A binder for this site on a deazaflavin-dependent oxidoreductase from Nocardia, a member of the nitroreductase family, faces a chemically mixed surface. Aliphatic side chains and tryptophans lie among arginines and carboxylates, so covering the nonpolar patches risks stripping water from charged neighbors.

Target sequence: MAAKYQAGPFRRVINRAVMALAARGAGPDGMYILETIGRRSGRARRNPVRIIEFDGERWLVSPYGEVGWVHNVRARDVVLLRRGNDEQRVWAEAVHGERAGHVLHHYVKKAPVTTPYFDASPRSAPGVFTAEAHRHPVFLLHGWSETP

Starting binder, a 73-residue minibinder: SRLERRARRLLARMSPESRREYEQLRRRPASSSSDWIASYYRFVRILASIPEAASLSSREFREIFWRLFRRLR

Predicted complex (target, then binder):
Amino acid sequence: MAAKYQAGPFRRVINRAVMALAARGAGPDGMYILETIGRRSGRARRNPVRIIEFDGERWLVSPYGEVGWVHNVRARDVVLLRRGNDEQRVWAEAVHGERAGHVLHHYVKKAPVTTPYFDASPRSAPGVFTAEAHRHPVFLLHGWSETP
Amino acid sequence: SRLERRARRLLARMSPESRREYEQLRRRPASSSSDWIASYYRFVRILASIPEAASLSSREFREIFWRLFRRLR
Repeated sequence: MAAKYQAGPFRRVINRAVMALAARGAGPDGMYILETIGRRSGRARRNPVRIIEFDGERWLVSPYGEVGWVHNVRARDVVLLRRGNDEQRVWAEAVHGERAGHVLHHYVKKAPVTTPYFDASPRSAPGVFTAEAHRHPVFLLHGWSETP
Repeated sequence: SRLERRARRLLARMSPESRREYEQLRRRPASSSSDWIASYYRFVRILASIPEAASLSSREFREIFWRLFRRLR
């Protein structure tokens, strides 16, 4: 049975540490600070995320489901990715179905610490993740200069 | 287009205060373009004061911003 995301005191400390590393350009490859706009406040909200490369594209994934930053992205899909001095303006396209399932399979292999949040495992066929893709939001990232 | 008409209606519904903020934001030169996200955030806040903007999808909002702030591209 998949675990649910719970933010405790240790999780908050770990997230702050990961954010501090990413702010200095450190940490695992693909670790960024995601900056979104809070739905009600209009203020910047920041969260650590792991951006993965798959099928020639870059992907933003929430293995934990519909957490706060996901709601922000759905409401206003232009966001900032920052790692050290690297700042990237991107917009996020929600992706569903089979394509999302394949992305999730790749994500779990790249970030195996997230495995407990999935019913499928890294050893499952990529298409098996499709059945639970609705519980793990997946977004395709586009550069700012790419028009719709 | 429908999106252009919707954008015009939203602009027409701005309070005088929001209109001044919008015009200030539009008049800034796109010199560095280093803080386009700050312009995007300010536009989000300006439109948050307009109830009709709540029905905009994220795509519609992004496209309106691109049309109105082409210098920041």

The binder meets the site with its third helix, including W36, I37 and Y41, and its fourth, including S58, R62, F65 and W66. Every mutation is made in the binder and judged against the running best, initially the starting sequence. All structures and outcomes here are computed, not measured.

## Design 1: A38Q and L72A

A38 has no steady target contact, and L72 only grazes the target's R89 and W144. With both mutations, predicted binding is improved, and this design becomes the running best. The pose shifts: Q38 brushes the target around G42, A72 makes a backbone hydrogen bond to its R89, and binder S33 and S34 bond to its E87 and E35. The gain may come from this reseating, but neither mutation can be credited alone.

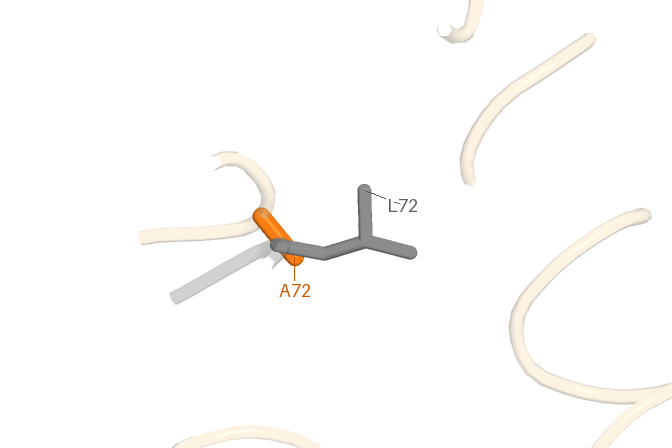
L72A, with no target residue near enough to draw; close-ups show old side chains in gray, new ones in orange and target residues in blue. Each close-up shows one of several predicted models, with close polar atoms joined by dashes; the text counts only contacts that most of the models share.

## Design 2: Y41D

Y41 lies against the target's I37, R76 and V78 and hydrogen-bonds to the V78 backbone. The modelled interface deteriorates sharply, leaving no reliable pose. Aspartate probably fails to fill the ring's space while bringing charge to a partly nonpolar patch.

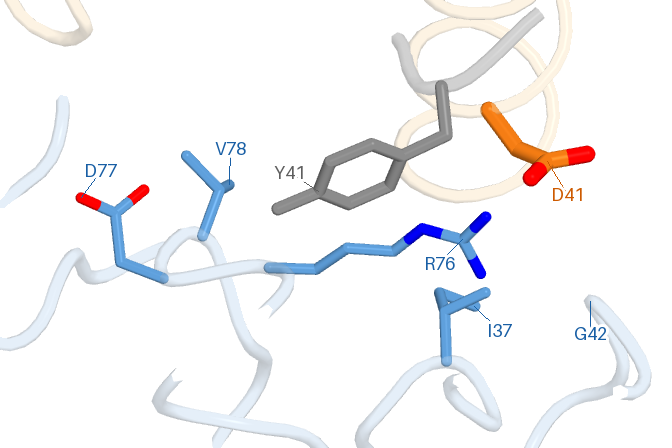
Y41D laid onto the earlier pose, near target I37, R76 and V78.

## Design 3: S58N

S58 makes only glancing contact with the target's D77. Asparagine makes the modelled interaction much stronger and is carried forward. N58 rests against D77 and hydrogen-bonds to the backbone of target A75, while binder I37 and V44 gain packing. The longer polar side chain plausibly reaches the target more effectively than serine.

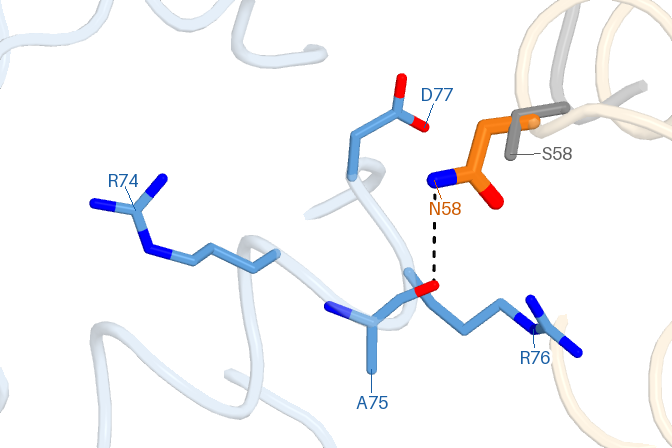
S58N beside target R74, A75, R76 and D77.

## Design 4: Y41Q

In the running best, Y41 contacts the target's I37 and R76 and the backbone of its V78. Predicted binding is greatly reduced. Q41 touches target I37 and A44, the pose shifts, and binder S33 loses its contacts. Even a neutral replacement does poorly, suggesting that the ring's size and shape matter.

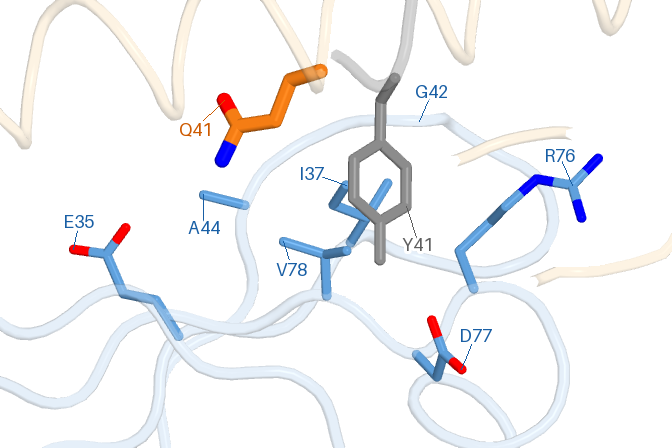
Y41Q with target I37, A44, R76 and V78.

## Design 5: F65W

F65 leans on the target's W144. With tryptophan here, predicted binding is essentially unchanged, so phenylalanine stays. The larger ring meets the same partner and finds no other, so its extra area apparently adds little.

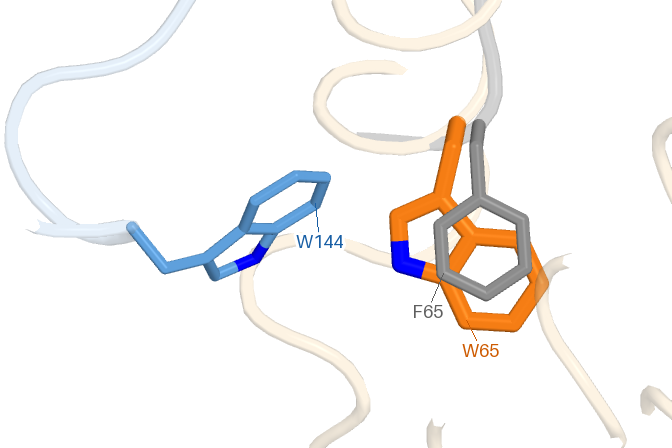
F65W against target W144.

## Design 6: N58D

N58 bonds to the backbone of target A75 and lies against D77. The modelled interaction holds about level, and asparagine is retained. D58 keeps the packing but loses the hydrogen bond and sits near the like charge of D77. The contacts do not explain this tolerance, though the two side chains share a similar shape and are both polar.

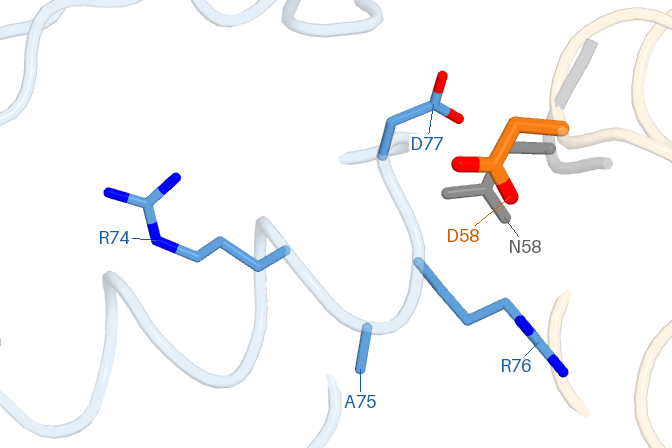
N58D near target A75, R76 and D77.

## Design 7: S34T and R62I

S34 hydrogen-bonds to the target's R82. R62 forms a salt bridge with target D77 and lies along V78, W91 and W144. The double mutant is far less likely to bind, by the model, and has no dependable pose. Isoleucine lacks arginine's reach and charge, a likely cause, although S34T is not isolated here.

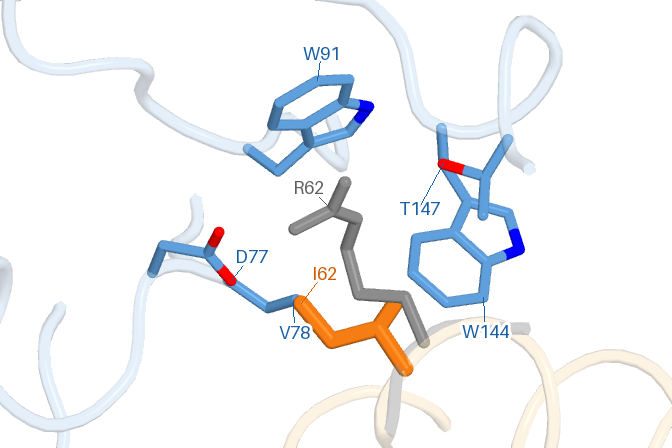
R62I laid onto the earlier pose, among target D77, V78, W91 and W144.

## Design 8: N58I

Isoleucine replaces the asparagine that contacts the target's A75 backbone and D77. Predicted binding falls steeply, and the model cannot place the binder with confidence. Since asparagine and aspartate both fit, a branched hydrocarbon probably suits this polar spot poorly in shape or chemistry.

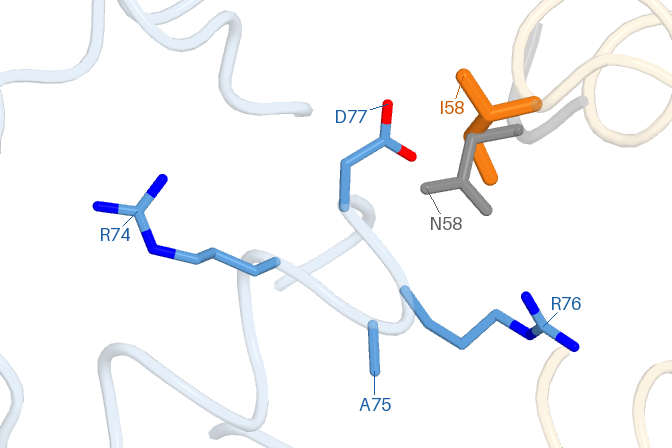
N58I laid onto the earlier pose, beside target A75 and D77.

## Design 9: I37D and F65K

Binder I37 covers the target's I37, V78, V79 and L80, while F65 meets its W144. The modelled interface deteriorates severely, with no trustworthy pose. Both mutations put charge where nonpolar surfaces met, and the cost of dehydrating either could be responsible.

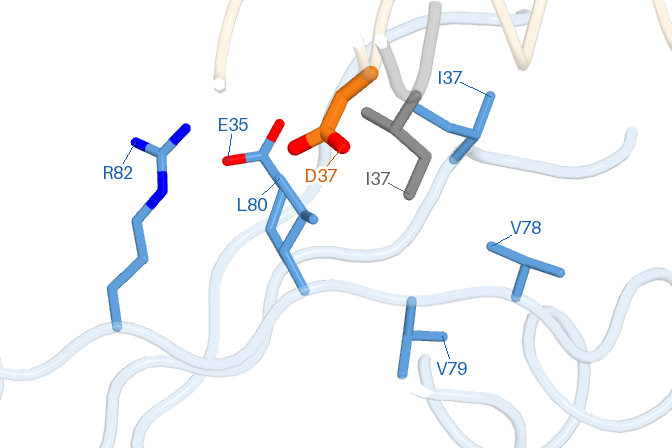
Binder I37D laid onto the earlier pose, facing target I37, V78, V79 and L80.

## Design 10: S33W

S33 sits against the target's L80 and E87 and hydrogen-bonds to E87 and R89. The modelled interaction gets much weaker. W33 touches all three residues but bonds to none, suggesting that bulk is a poor substitute for compact polar contacts here.

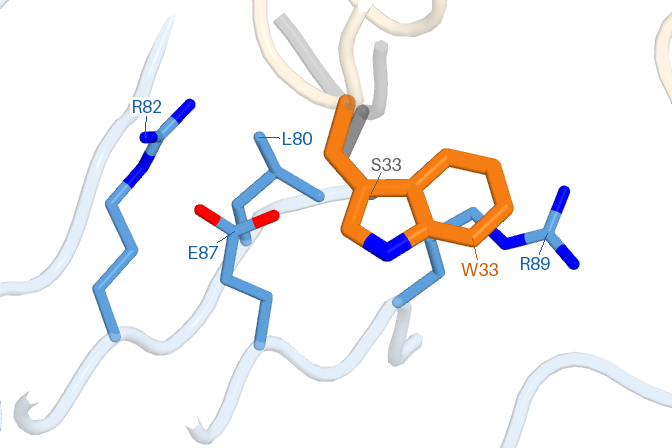
S33W with target L80, E87 and R89.

## Design 11: R62M and W66H

R62 pairs with the target's D77 and touches V78, W91 and W144; W66 rests on its W144 and P148. Predicted binding is heavily reduced, and no convincing pose emerges. Methionine is long but cannot form the salt bridge. This echoes design 7, though again a second mutation may share the blame.

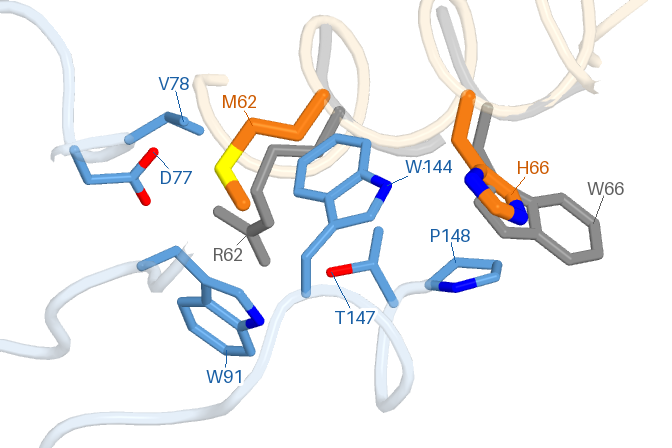
R62M and W66H laid onto the earlier pose, near target D77, W91, W144 and P148.

## Design 12: S33T and R45M

S33 bonds to the target's E87 and R89 and touches L80, whereas R45 just skims its G42. By the model, this design is much less likely to bind. M45 gains packing on target I37 and G42, but T33 loses both hydrogen bonds and the L80 contact. Threonine's branch may misalign its hydroxyl, though the two effects cannot be separated.

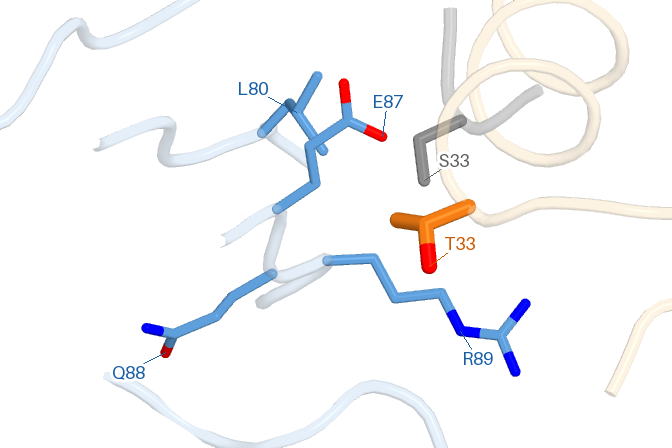
S33T near target L80, E87 and R89.

## Design 13: E63D

E63 has only a marginal contact with the target's P148. Shortening it reduces predicted binding. D63 grazes target T147 and P148, and distant binder S33 loses its hydrogen bonds. The local contacts offer no explanation, although aspartate generally favors helices less than glutamate does.

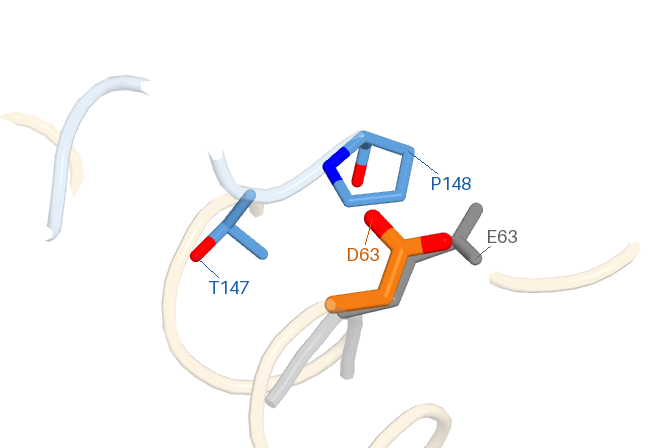
E63D beside target T147 and P148.

## Design 14: I37L and W66K

Binder I37 sits on the target's I37, V78, V79 and L80, and W66 on its W144 and P148. The modelled interface improves, and both mutations join the running best. L37 keeps the nonpolar contacts and adds target E35. K66 lies along target W144 and S145 and bonds to the S145 backbone, while binder N58 gains a bond to target R76. Either leucine's shape or lysine's polar tip could account for the gain.

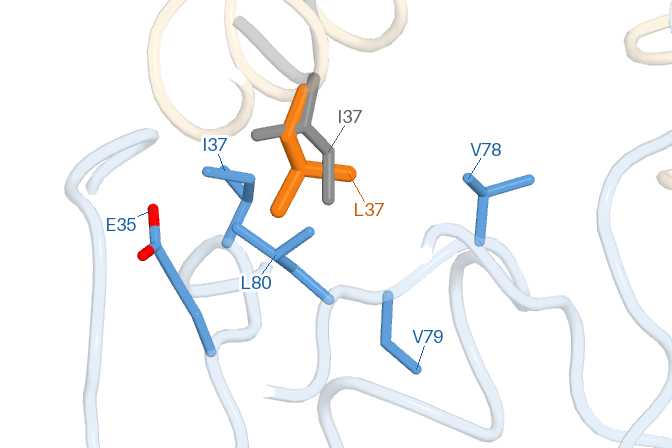
Binder I37L with target E35, I37, V78, V79 and L80.

## Design 15: W36F and Y41N

W36 contacts the target's V78, R89 and W144. Y41 covers target I37, R76 and V78 and bonds to the backbones of the latter two. The modelled interaction gets weaker. F36 keeps all three partners, whereas N41 retains only target I37. Together with designs 2 and 4, this points to the loss of tyrosine, without clearing W36F.

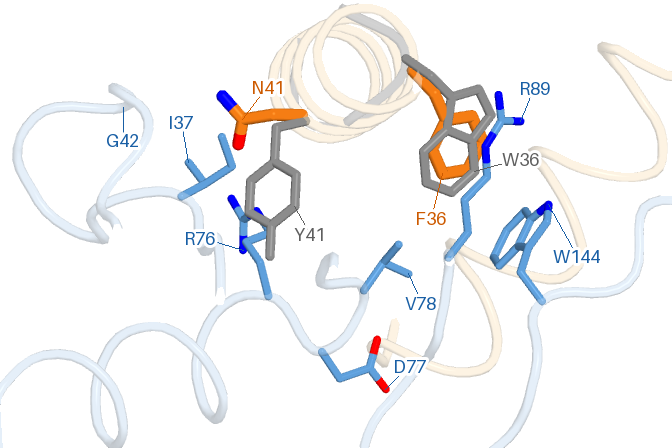
W36F and Y41N with target I37, R76, V78, R89 and W144.

## Design 16: S33N and L68M

S33 now touches the target's L80 and E87 and bonds to E87; L68 has no lasting target contact. Predicted binding stays about the same, and neither mutation is kept. N33 bonds to both target E87 and R89, while M68 remains out of the interface. An amide seems able to stand in for the hydroxyl.

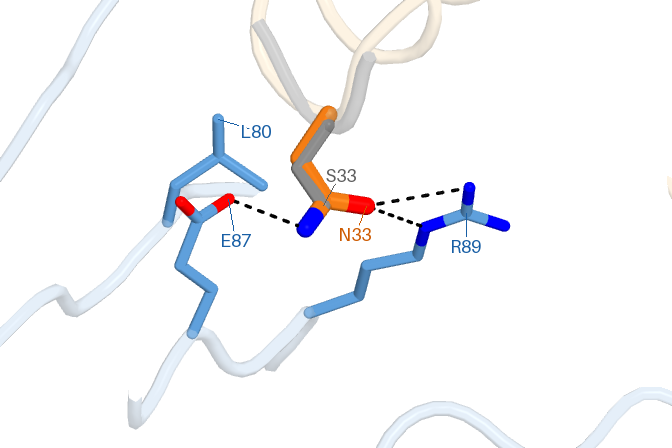
S33N with target L80, E87 and R89.

## Design 17: S33N and S34T

S33 and S34 hydrogen-bond to the target's E87 and E35, respectively. The modelled interface neither improves nor deteriorates appreciably, so both serines stay. N33 again bridges target E87 and R89, and T34 keeps the E35 bond and adds packing. Binder Y41 loses its bonds to the target backbone, hinting that its ring matters more. The tolerance of T34 here also casts suspicion on R62I in design 7.

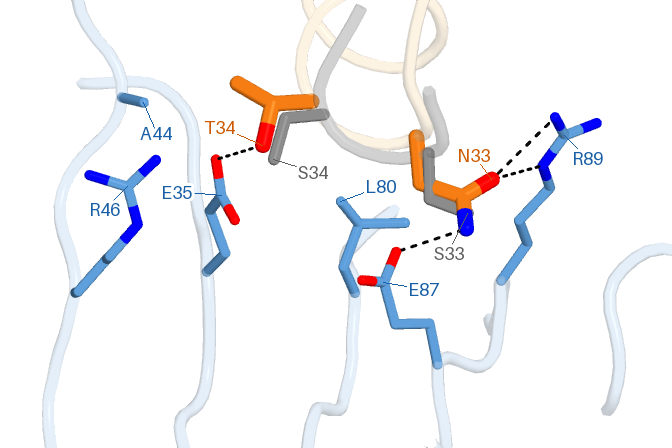
S33N and S34T near target E35, L80, E87 and R89.

## What the site asks of a binder

The overall best is design 14, carrying I37L, A38Q, S58N, W66K and L72A. It has a confidently modelled interface and is predicted to bind far better than the starting binder.

Final sequence: SRLERRARRLLARMSPESRREYEQLRRRPASSSSDWLQSYYRFVRILASIPEAASLSNREFREIFKRLFRRAR

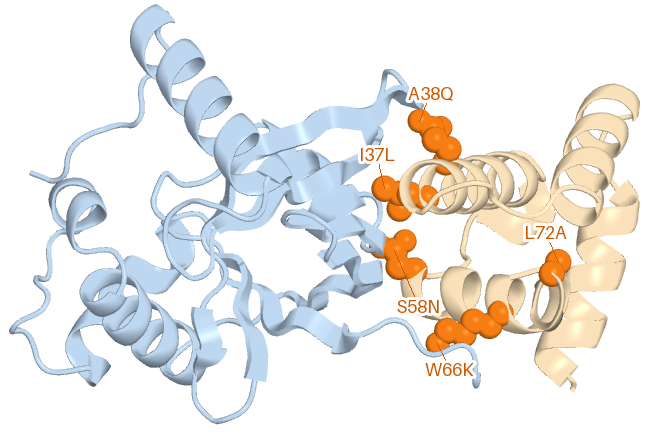
The final complex, with the target pale blue, the binder pale orange and side chains that differ from the start as orange spheres.

The predictions favor a nonpolar center with well-fitted polar edges. On the binder's third helix, that means an aliphatic residue at 37 over target V78 to L80, tyrosine at 41 across target I37, R76 and V78, and an aromatic at 36 beside target W144. Serine or asparagine at 33 and a hydroxyl at 34 serve the target's E87 and E35.

On the fourth helix, they favor asparagine at 58, with aspartate tolerated, arginine at 62 opposite target D77, and an aromatic at 65 against target W144. Lysine at 66 suits the neighboring loop, although its evidence, like that for positions 36, 37 and 62, comes only from paired mutations.

The changes to avoid, by the model, are smaller polar residues at 41, tryptophan at 33, isoleucine at 58 and aspartate at 63, and probably also added charge at 37 or 65 and loss of the salt bridge at 62.